# Interface mutations in a minibinder against EngB

The target is the probable GTP-binding protein EngB.

Target sequence: MLIKSAKYLISSPSYDKCPIADKPEYAFIGRSNVGKSSLINMLVNQKNLAKTSGTPGKTQLINHFIVNDSWYLVDLPGYGYAKRSQKDRNRWEQMIENYMRKRENLVNVFVLIDSRHSPQKNDLEFIQKLAVWQIPFVLVFTKADKEKPAVVKKNEQLFLNKMRESWQFLPQSFITSADKKQGREELLHFIESCNNNTLQK

Starting binder sequence: MFEDLLEQLKEYMKKQGVSEEDQEYFINKFNSHAAEKVEEGKEKGMTDEEVYDAVEQGLKVLKRQVLRLMLFLALMKMMR

Folding the sequences together gives this model.
């Protein structure tokens, strides 16, 4: 897929304030500091379209971008955001659940996993929620250039093997680096296939 | 009135390998949507072309819902 344009559209506090559901939509989520903004900027070939949180600790908004005037890219607030209040965690979870289950045009969720670490409990727990909500997802292993390739591959396999303990089927996974533009074309090809109403081979 | 659009939905679901049970579900959703748009069109004085366009927009939404279902089911089959 060629990226002809990418623009910030709106930030919404809840699914019912999101833009009209008239375009296919792809949401990106992961733990705080997983490299989500850098990945998004790599995908759309812009330096500062998606911004790292400049306000630590507060804005839990659904950030919509419109790409090629034809599909939505959504930057979701991450799980593991460091508010210590159980109320704030419950509020975040309720907002994400409502978005995932009620956003009619949501096609797929991209779950970002830090490739430098062994499987993390928060990542595995979130993935189980996507299964309960019946939301299709893929895994995006980020920061692959920040570790030796053999370690990155080992961590990917450890994650998939950990999933096998509770899952008979594994999602498609991508190994990516925003700095090296690794995995960019594969991710865009997946989105293009979905936009054309076809399953990727 | 919308047979061509319904056939488009059926052909798409067949191509995607959608089960007969799920095909029936989406066909029923399409027929309900089309009936709703016809009634709205009568209340609002819409032309037949405007009603057809509204039903066609609903078909696009249903096709995305079919794709999302098939992507989720393929997730359960990716371990071949």
């Amino acid at each position: 897929m060629l990226i002809k344009s990418a623009k910030y559209l709106i930030s919404s506090p809840s699914y019912d304030k999101c833009p009209i559901a008239d375009k296919p939509e792809y949401a990106f989520i992961g733990r705080s500091n997983v490299g989500k903004s850098s990945l998004i900027n790599m995908l759309v070939n812009q330096k500062n379209l998606a911004k790292t949180s400049g306000t630590p600790g507060k804005t839990q908004l659904i950030n919509h971008f419109i790409v090629n005037d034809s599909w939505y890219l959504v930057d979701l607030p991450g799980y593991g955001y460091a508010k210590r209040s159980q109320k704030d965690r419950n509020r975040w979870e309720q907002m994400i659940e409502n978005y995932m289950r009620k956003r009619e045009n949501l096609v797929n969720v991209f779950v970002l996993i830090d490739s430098r670490h062994s499987p993390q409990k928060n990542d595995l727990e979130f993935i189980q929620k996507l299964a309960v909500w019946q939301i299709p997802f893929v895994l995006v292993f980020t920061k692959a250039d920040k570790e030796k390739p053999a370690v990155v591959k080992k961590n990917e396999q450890l994650f998939l093997n950990k999933m096998r303990e509770s899952w008979q089927f594994l999602p498609q996974s991508f190994i990516t680096s925003a700095d090296k533009k690794q995995g960019r074309e594969e991710l865009l090809h997946f989105i293009e296939s979905c936009n054309n109403n076809t399953l990727q081979k | 009135m919308f047979e061509d659009l319904l056939e488009q939905l059926k052909e798409y679901m067949k191509k995607q390998g959608v089960s007969e049970e799920d095909q029936e579900y989406f066909i029923n959703k399409f027929n309900s949507h089309a009936a709703e748009k016809v009634e709205e069109g009568k209340e609002k004085g819409m032309t037949d072309e405007e009603v057809y366009d509204a039903v066609e927009q609903g078909l696009k939404v249903l096709k995305r819902q079919v794709l999302r279902l098939m992507l989720f089911l393929a997730l359960m089959k990716m371990m071949r």

All structures and mutational effects described here come from computation, and none is an experimental measurement.

## Helix 3 and neighbouring positions

The first candidate, F72N+M79T, is predicted to reduce target engagement relative to the starting design, which remains the running best. It replaces two hydrophobic binder residues, Phe72 in helix 3 and Met79 in the terminal loop, with smaller polar ones. Neither design can be placed reliably on the target, so no contact explains the decline.

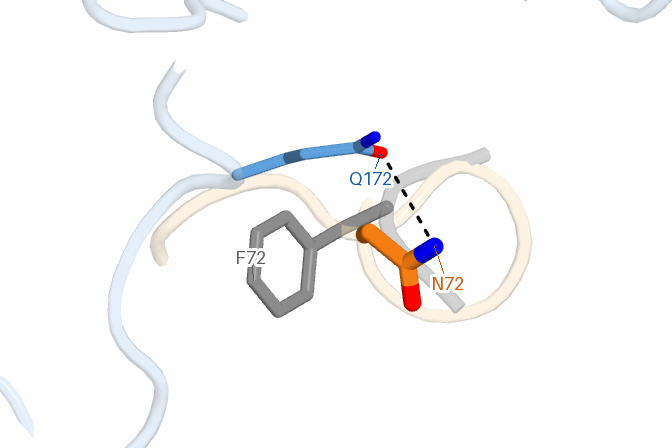
F72N near target Gln172, with the previous binder overlaid on the new pose, the old side chain in gray, the new one in orange and the target residue in blue. Dashes in these pictures mark polar contacts in a single prediction; only those that persist from model to model count as bonds in the text.

With F72I, the binder is expected to hold the target less firmly. Isoleucine keeps the position hydrophobic, so the size or shape of the aromatic ring may matter, although the binding geometry is too uncertain to confirm this.

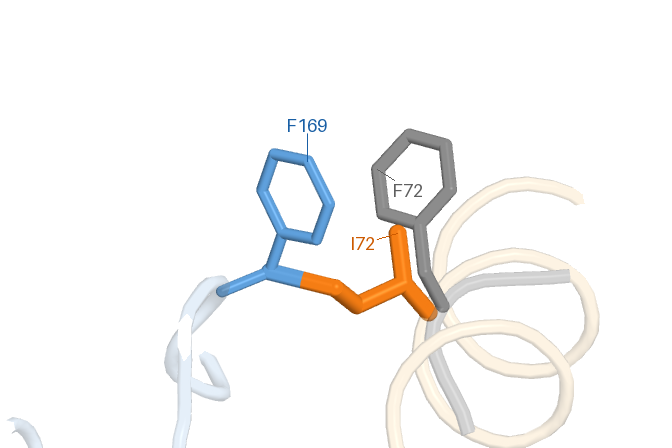
F72I near target Phe169, with the previous binder overlaid on the new pose.

The R64K mutant is predicted to bind less avidly than the running best. Lysine preserves the positive charge at this helix 3 position but lacks the broad guanidinium group of arginine. No dependable model of the complex shows whether that difference is responsible.

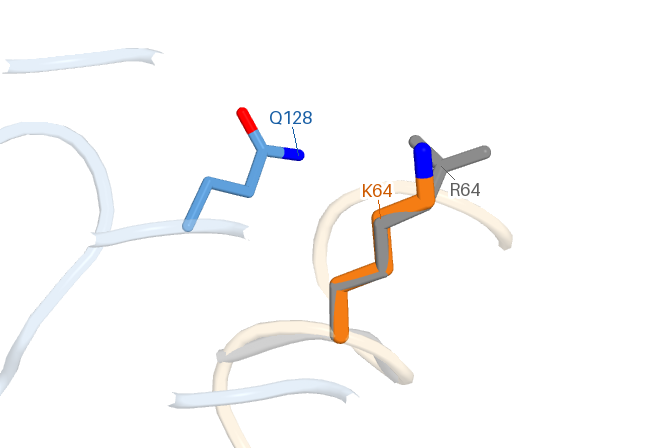
R64K near target Gln128, with the previous binder superposed on the new pose.

Set against the running best, the Y12G+R68F variant shows inferior computed binding. Glycine removes an aromatic side chain from binder helix 1 and generally destabilizes helices, while phenylalanine removes a charge from helix 3. The binder's placement is still unresolved, and either mutation could be at fault.

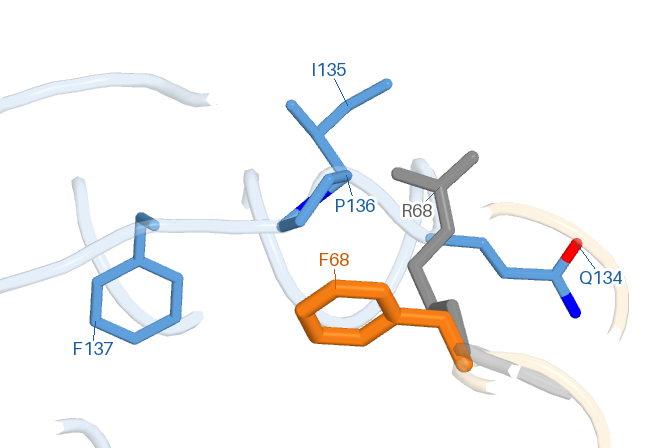
R68F with target Gln134, Ile135, Pro136 and Phe137, the previous binder being overlaid on the new pose.

The predicted consequence of F72E+L75K is weakened binding. Two hydrophobic residues a turn apart on helix 3 become charged, plausibly disrupting a nonpolar patch, but there are no trustworthy contacts against which to test this reading.

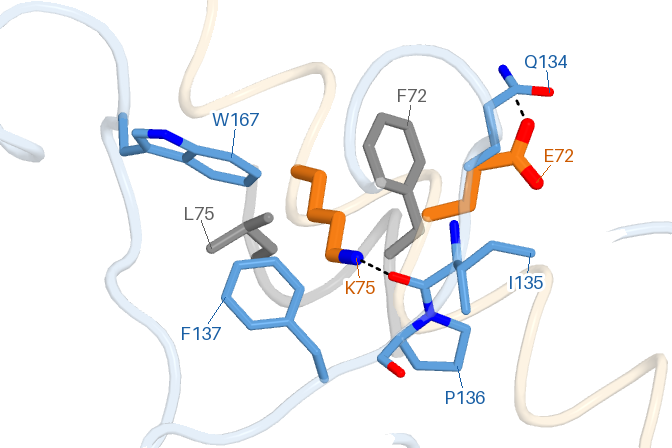
F72E+L75K with target Gln134, Ile135, Pro136, Phe137 and Trp167, the previous binder being overlaid on the new pose.

R68F alone also reduces modelled target engagement. The complex remains poorly defined, but exchanging binder Arg68 for a ring that cannot donate hydrogen bonds is unfavourable even with Tyr12 intact. The starting design is still the running best.

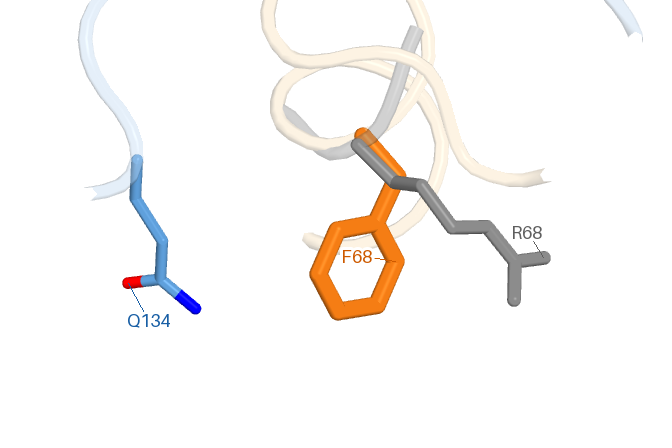
R68F near target Gln134, with the previous binder superposed on the new pose.

## Binder position 16 and the middle of helix 3

With Q16E+R64W, the binder is predicted to hold the target far more firmly, and this candidate becomes the running best. The binder now adopts a well-defined position. Its Trp64 lies against target Asp22, Lys23, Pro24, Asn105, Val107 and Thr198, and also forms a hydrogen bond with Thr198. The large indole thus bridges two target loops and a helix, offering both a broad packing surface and a polar NH.

Binder Glu16, in helix 1, makes no persistent contact. Trp64 is therefore the likelier source of the gain, although neither mutation is tested alone. Both are carried forward.

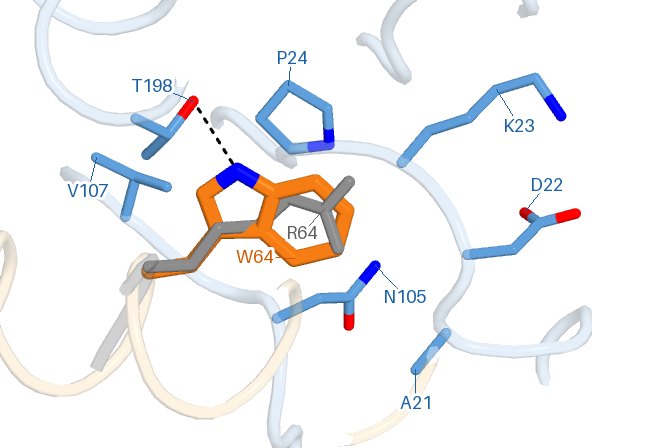
R64W with target Ala21, Asp22, Lys23, Pro24, Asn105, Val107 and Thr198.

The Q65M mutant is expected to bind less avidly than the running best and is discarded. Binder Gln65 forms a hydrogen bond with the backbone of target Glu104, whereas methionine only rests against that loop residue. Binder Trp64 also loses its packing and hydrogen bond with target Thr198, and binder Leu67 leaves target Asn197.

In exchange, binder Arg68 bonds to the target Glu104 backbone, and binder Met70 and Leu71 reach target Leu199. These gains appear insufficient, suggesting that the glutamine amide helps to seat helix 3.

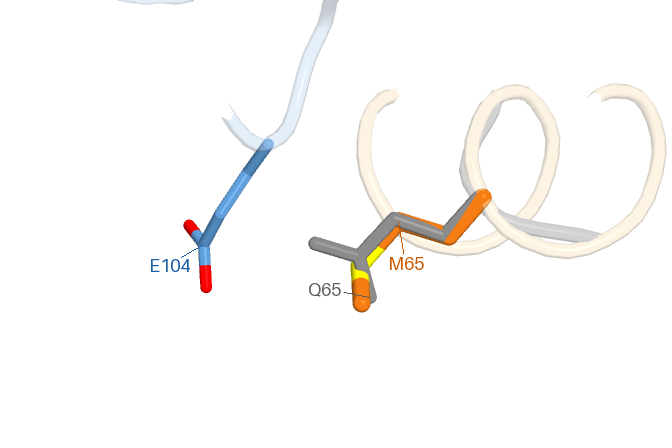
Q65M beside target Glu104.

Compared with the running best, the K60M variant shows superior predicted binding and takes its place. Binder Lys60 has no lasting partner, but Met60 packs against Thr198 in the target's C-terminal helix. A flexible nonpolar side chain plausibly suits the threonine methyl group better than a charged one does.

Helix 1 may contribute as well. Binder Tyr12 gains packing against target Thr198 and shifts its hydrogen bond from the backbone of target Asn197 to the side chain, while binder Glu16 now also bonds to Asn197.

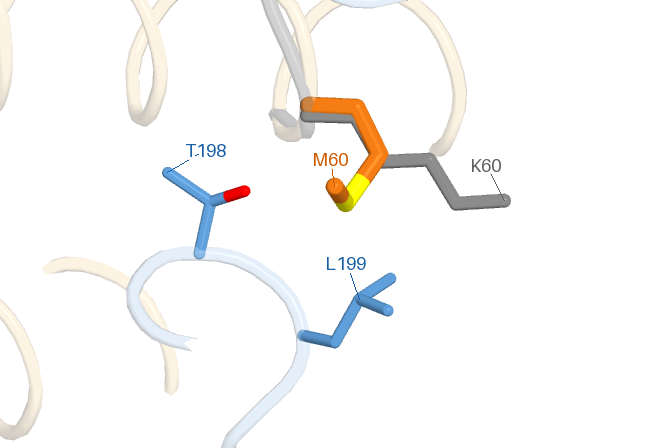
K60M with target Thr198 and Leu199.

## The C-terminal stretch of helix 3

The computed consequence of L71M is essentially preserved binding, and leucine is retained. Binder Leu71 contacts target Asn108 and Pro136, and the longer methionine adds target Val107 and Cys194. Binder Met78 and Met79 also gain contacts with target Gln168 and Trp167, respectively. Either hydrophobic residue seems adequate here, since the extra contacts bring no clear advantage.

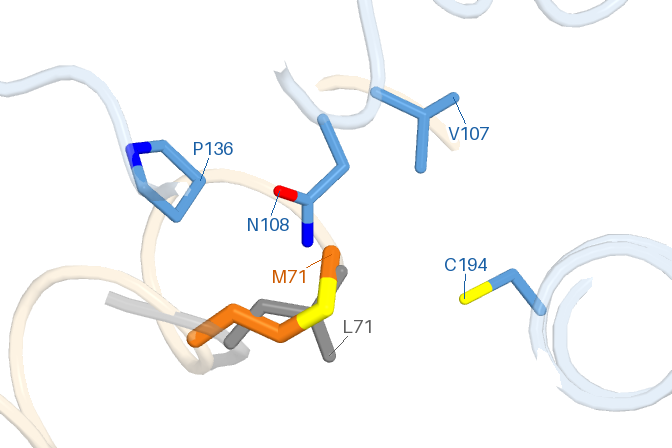
L71M with target Val107, Asn108, Pro136 and Cys194.

A74K leaves predicted target engagement comparable to that of the running best and is not adopted. Binder Ala74 makes no stable contact, and lysine only grazes target Phe169. The position is probably peripheral enough to tolerate added length and charge.

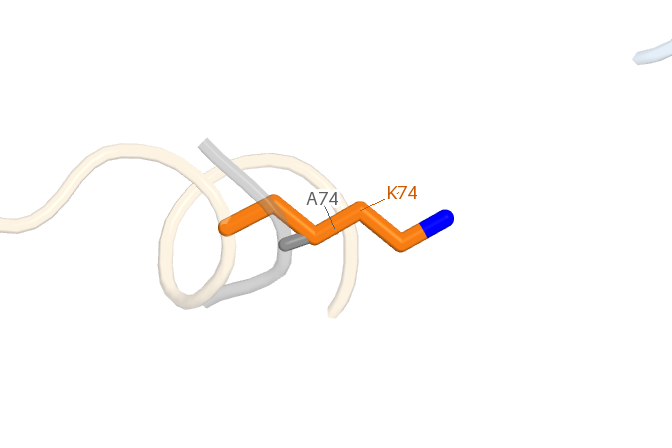
A74K, with no target residue close enough to be drawn.

With K77G, the modelled binder holds the target about as firmly, so the running best is unchanged. Lysine and glycine both merely brush target Phe169, which suggests that the side chain contributes little. A new contact between binder Met76 and target Trp167 brings no evident benefit.

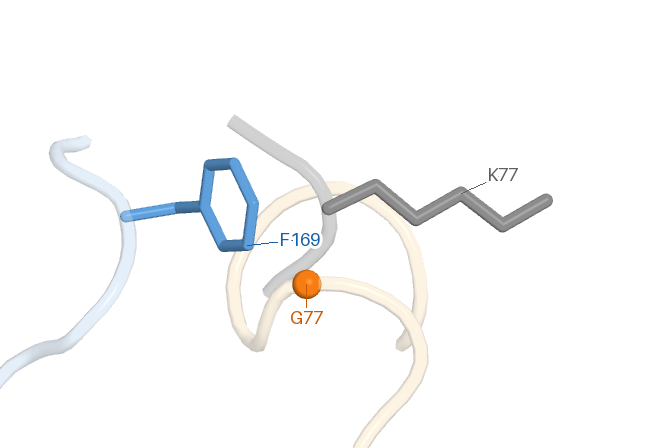
K77G near target Phe169.

## Helix 1 and the target's C-terminus

The E16L mutant is predicted to bind less avidly than the running best, and glutamate stays. Leucine packs against target Leu199 but cannot reproduce the hydrogen bond from binder Glu16 to target Asn197. Binder Tyr12 reverts to the backbone of that asparagine and loses its packing against target Thr198, while binder Lys15 loses its bond to target Gln200.

Although binder Met78 gains a contact with target Gln168, the likely interpretation is that hydrophobic packing cannot replace the polar network around target Asn197.

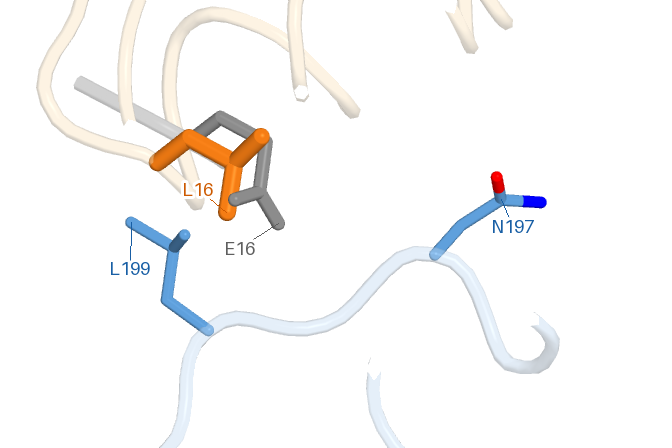
E16L with target Asn197 and Leu199.

Set against the running best, the K15S variant is practically indistinguishable in computed binding and is not carried forward. The short serine gives up the hydrogen bond from binder Lys15 to target Gln200 and finds no regular partner. That bond appears dispensable, perhaps because water readily replaces it near the chain end. Its loss is therefore unlikely to explain the E16L result by itself.

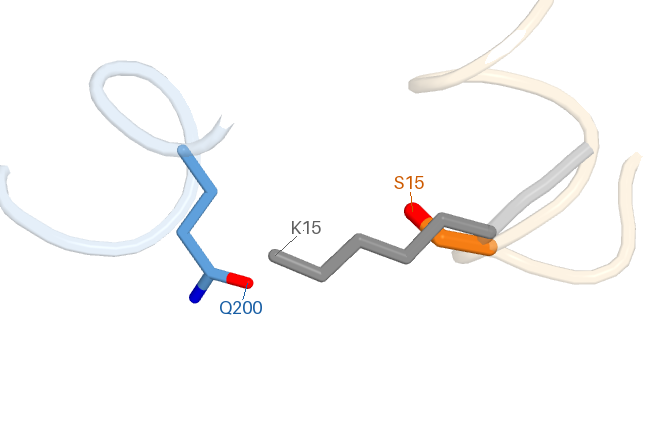
K15S near target Gln200.

## The two ends of helix 3

The expected consequence of D53K is largely preserved binding, and aspartate is kept. Neither side chain engages the target consistently, which probably explains why the charge reversal is tolerated. Binder Met78 again picks up target Gln168 without apparent benefit.

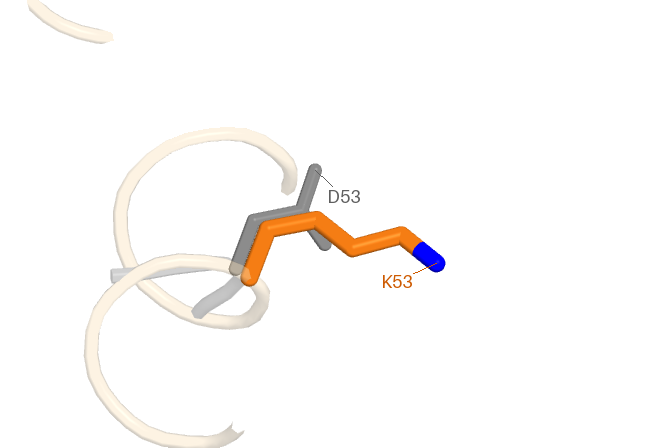
D53K, with no target residue near enough to be shown.

M78Y gives modelled target engagement comparable to that of the running best and is not retained. Binder Met78 has no sustained contact in the running best, whereas the tyrosine lies against target Gln168. Additional packing on this polar loop residue seems to be worth little.

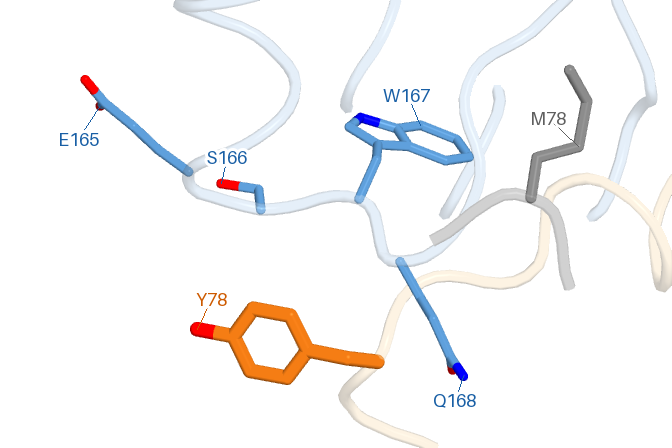
M78Y with target Glu165, Ser166, Trp167 and Gln168, the previous binder being overlaid on the new pose.

## The interface as a whole

The best design overall is Q16E+K60M+R64W. Its predicted binding is far better than that of the starting design, and its interface is modelled with confidence.

Final binder sequence: MFEDLLEQLKEYMKKEGVSEEDQEYFINKFNSHAAEKVEEGKEKGMTDEEVYDAVEQGLMVLKWQVLRLMLFLALMKMMR

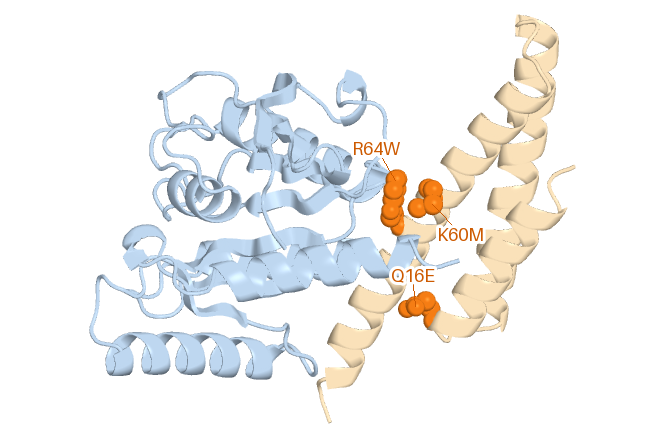
The final complex, with the target in pale blue, the binder in pale orange and the side chains that differ from the start as orange spheres.

The predictions favour a binder helix with a large aromatic residue at position 64, where tryptophan spans the target loops around Pro24 and Val107 and bonds to target Thr198. Beside it, methionine is preferred to lysine at position 60. Hydrophobic side chains continue along this face: binder Leu67 meets target Val107, Cys194 and Thr198, and either leucine or methionine serves at position 71. Further along, binder Phe72 covers target Ala131 and Gln134 to Pro136, and binder Leu75 meets target Phe137 and Pro171.

The models also favour specific hydrogen-bonding residues along this face. Binder Gln65 engages the backbone of target Glu104, binder Arg68 the backbone of target Arg103 and Leu106, and binder Tyr12 and Glu16 the side chain of target Asn197.

The predictions argue against the nonpolar replacements tried at binder positions 16, 65 and 68, and against giving up the ring of Phe72, although the evidence for positions 68 and 72 comes from candidates whose placement is uncertain. The mutations tried at peripheral positions 15, 53, 74, 77 and 78 make little difference to computed binding, even when they add a contact.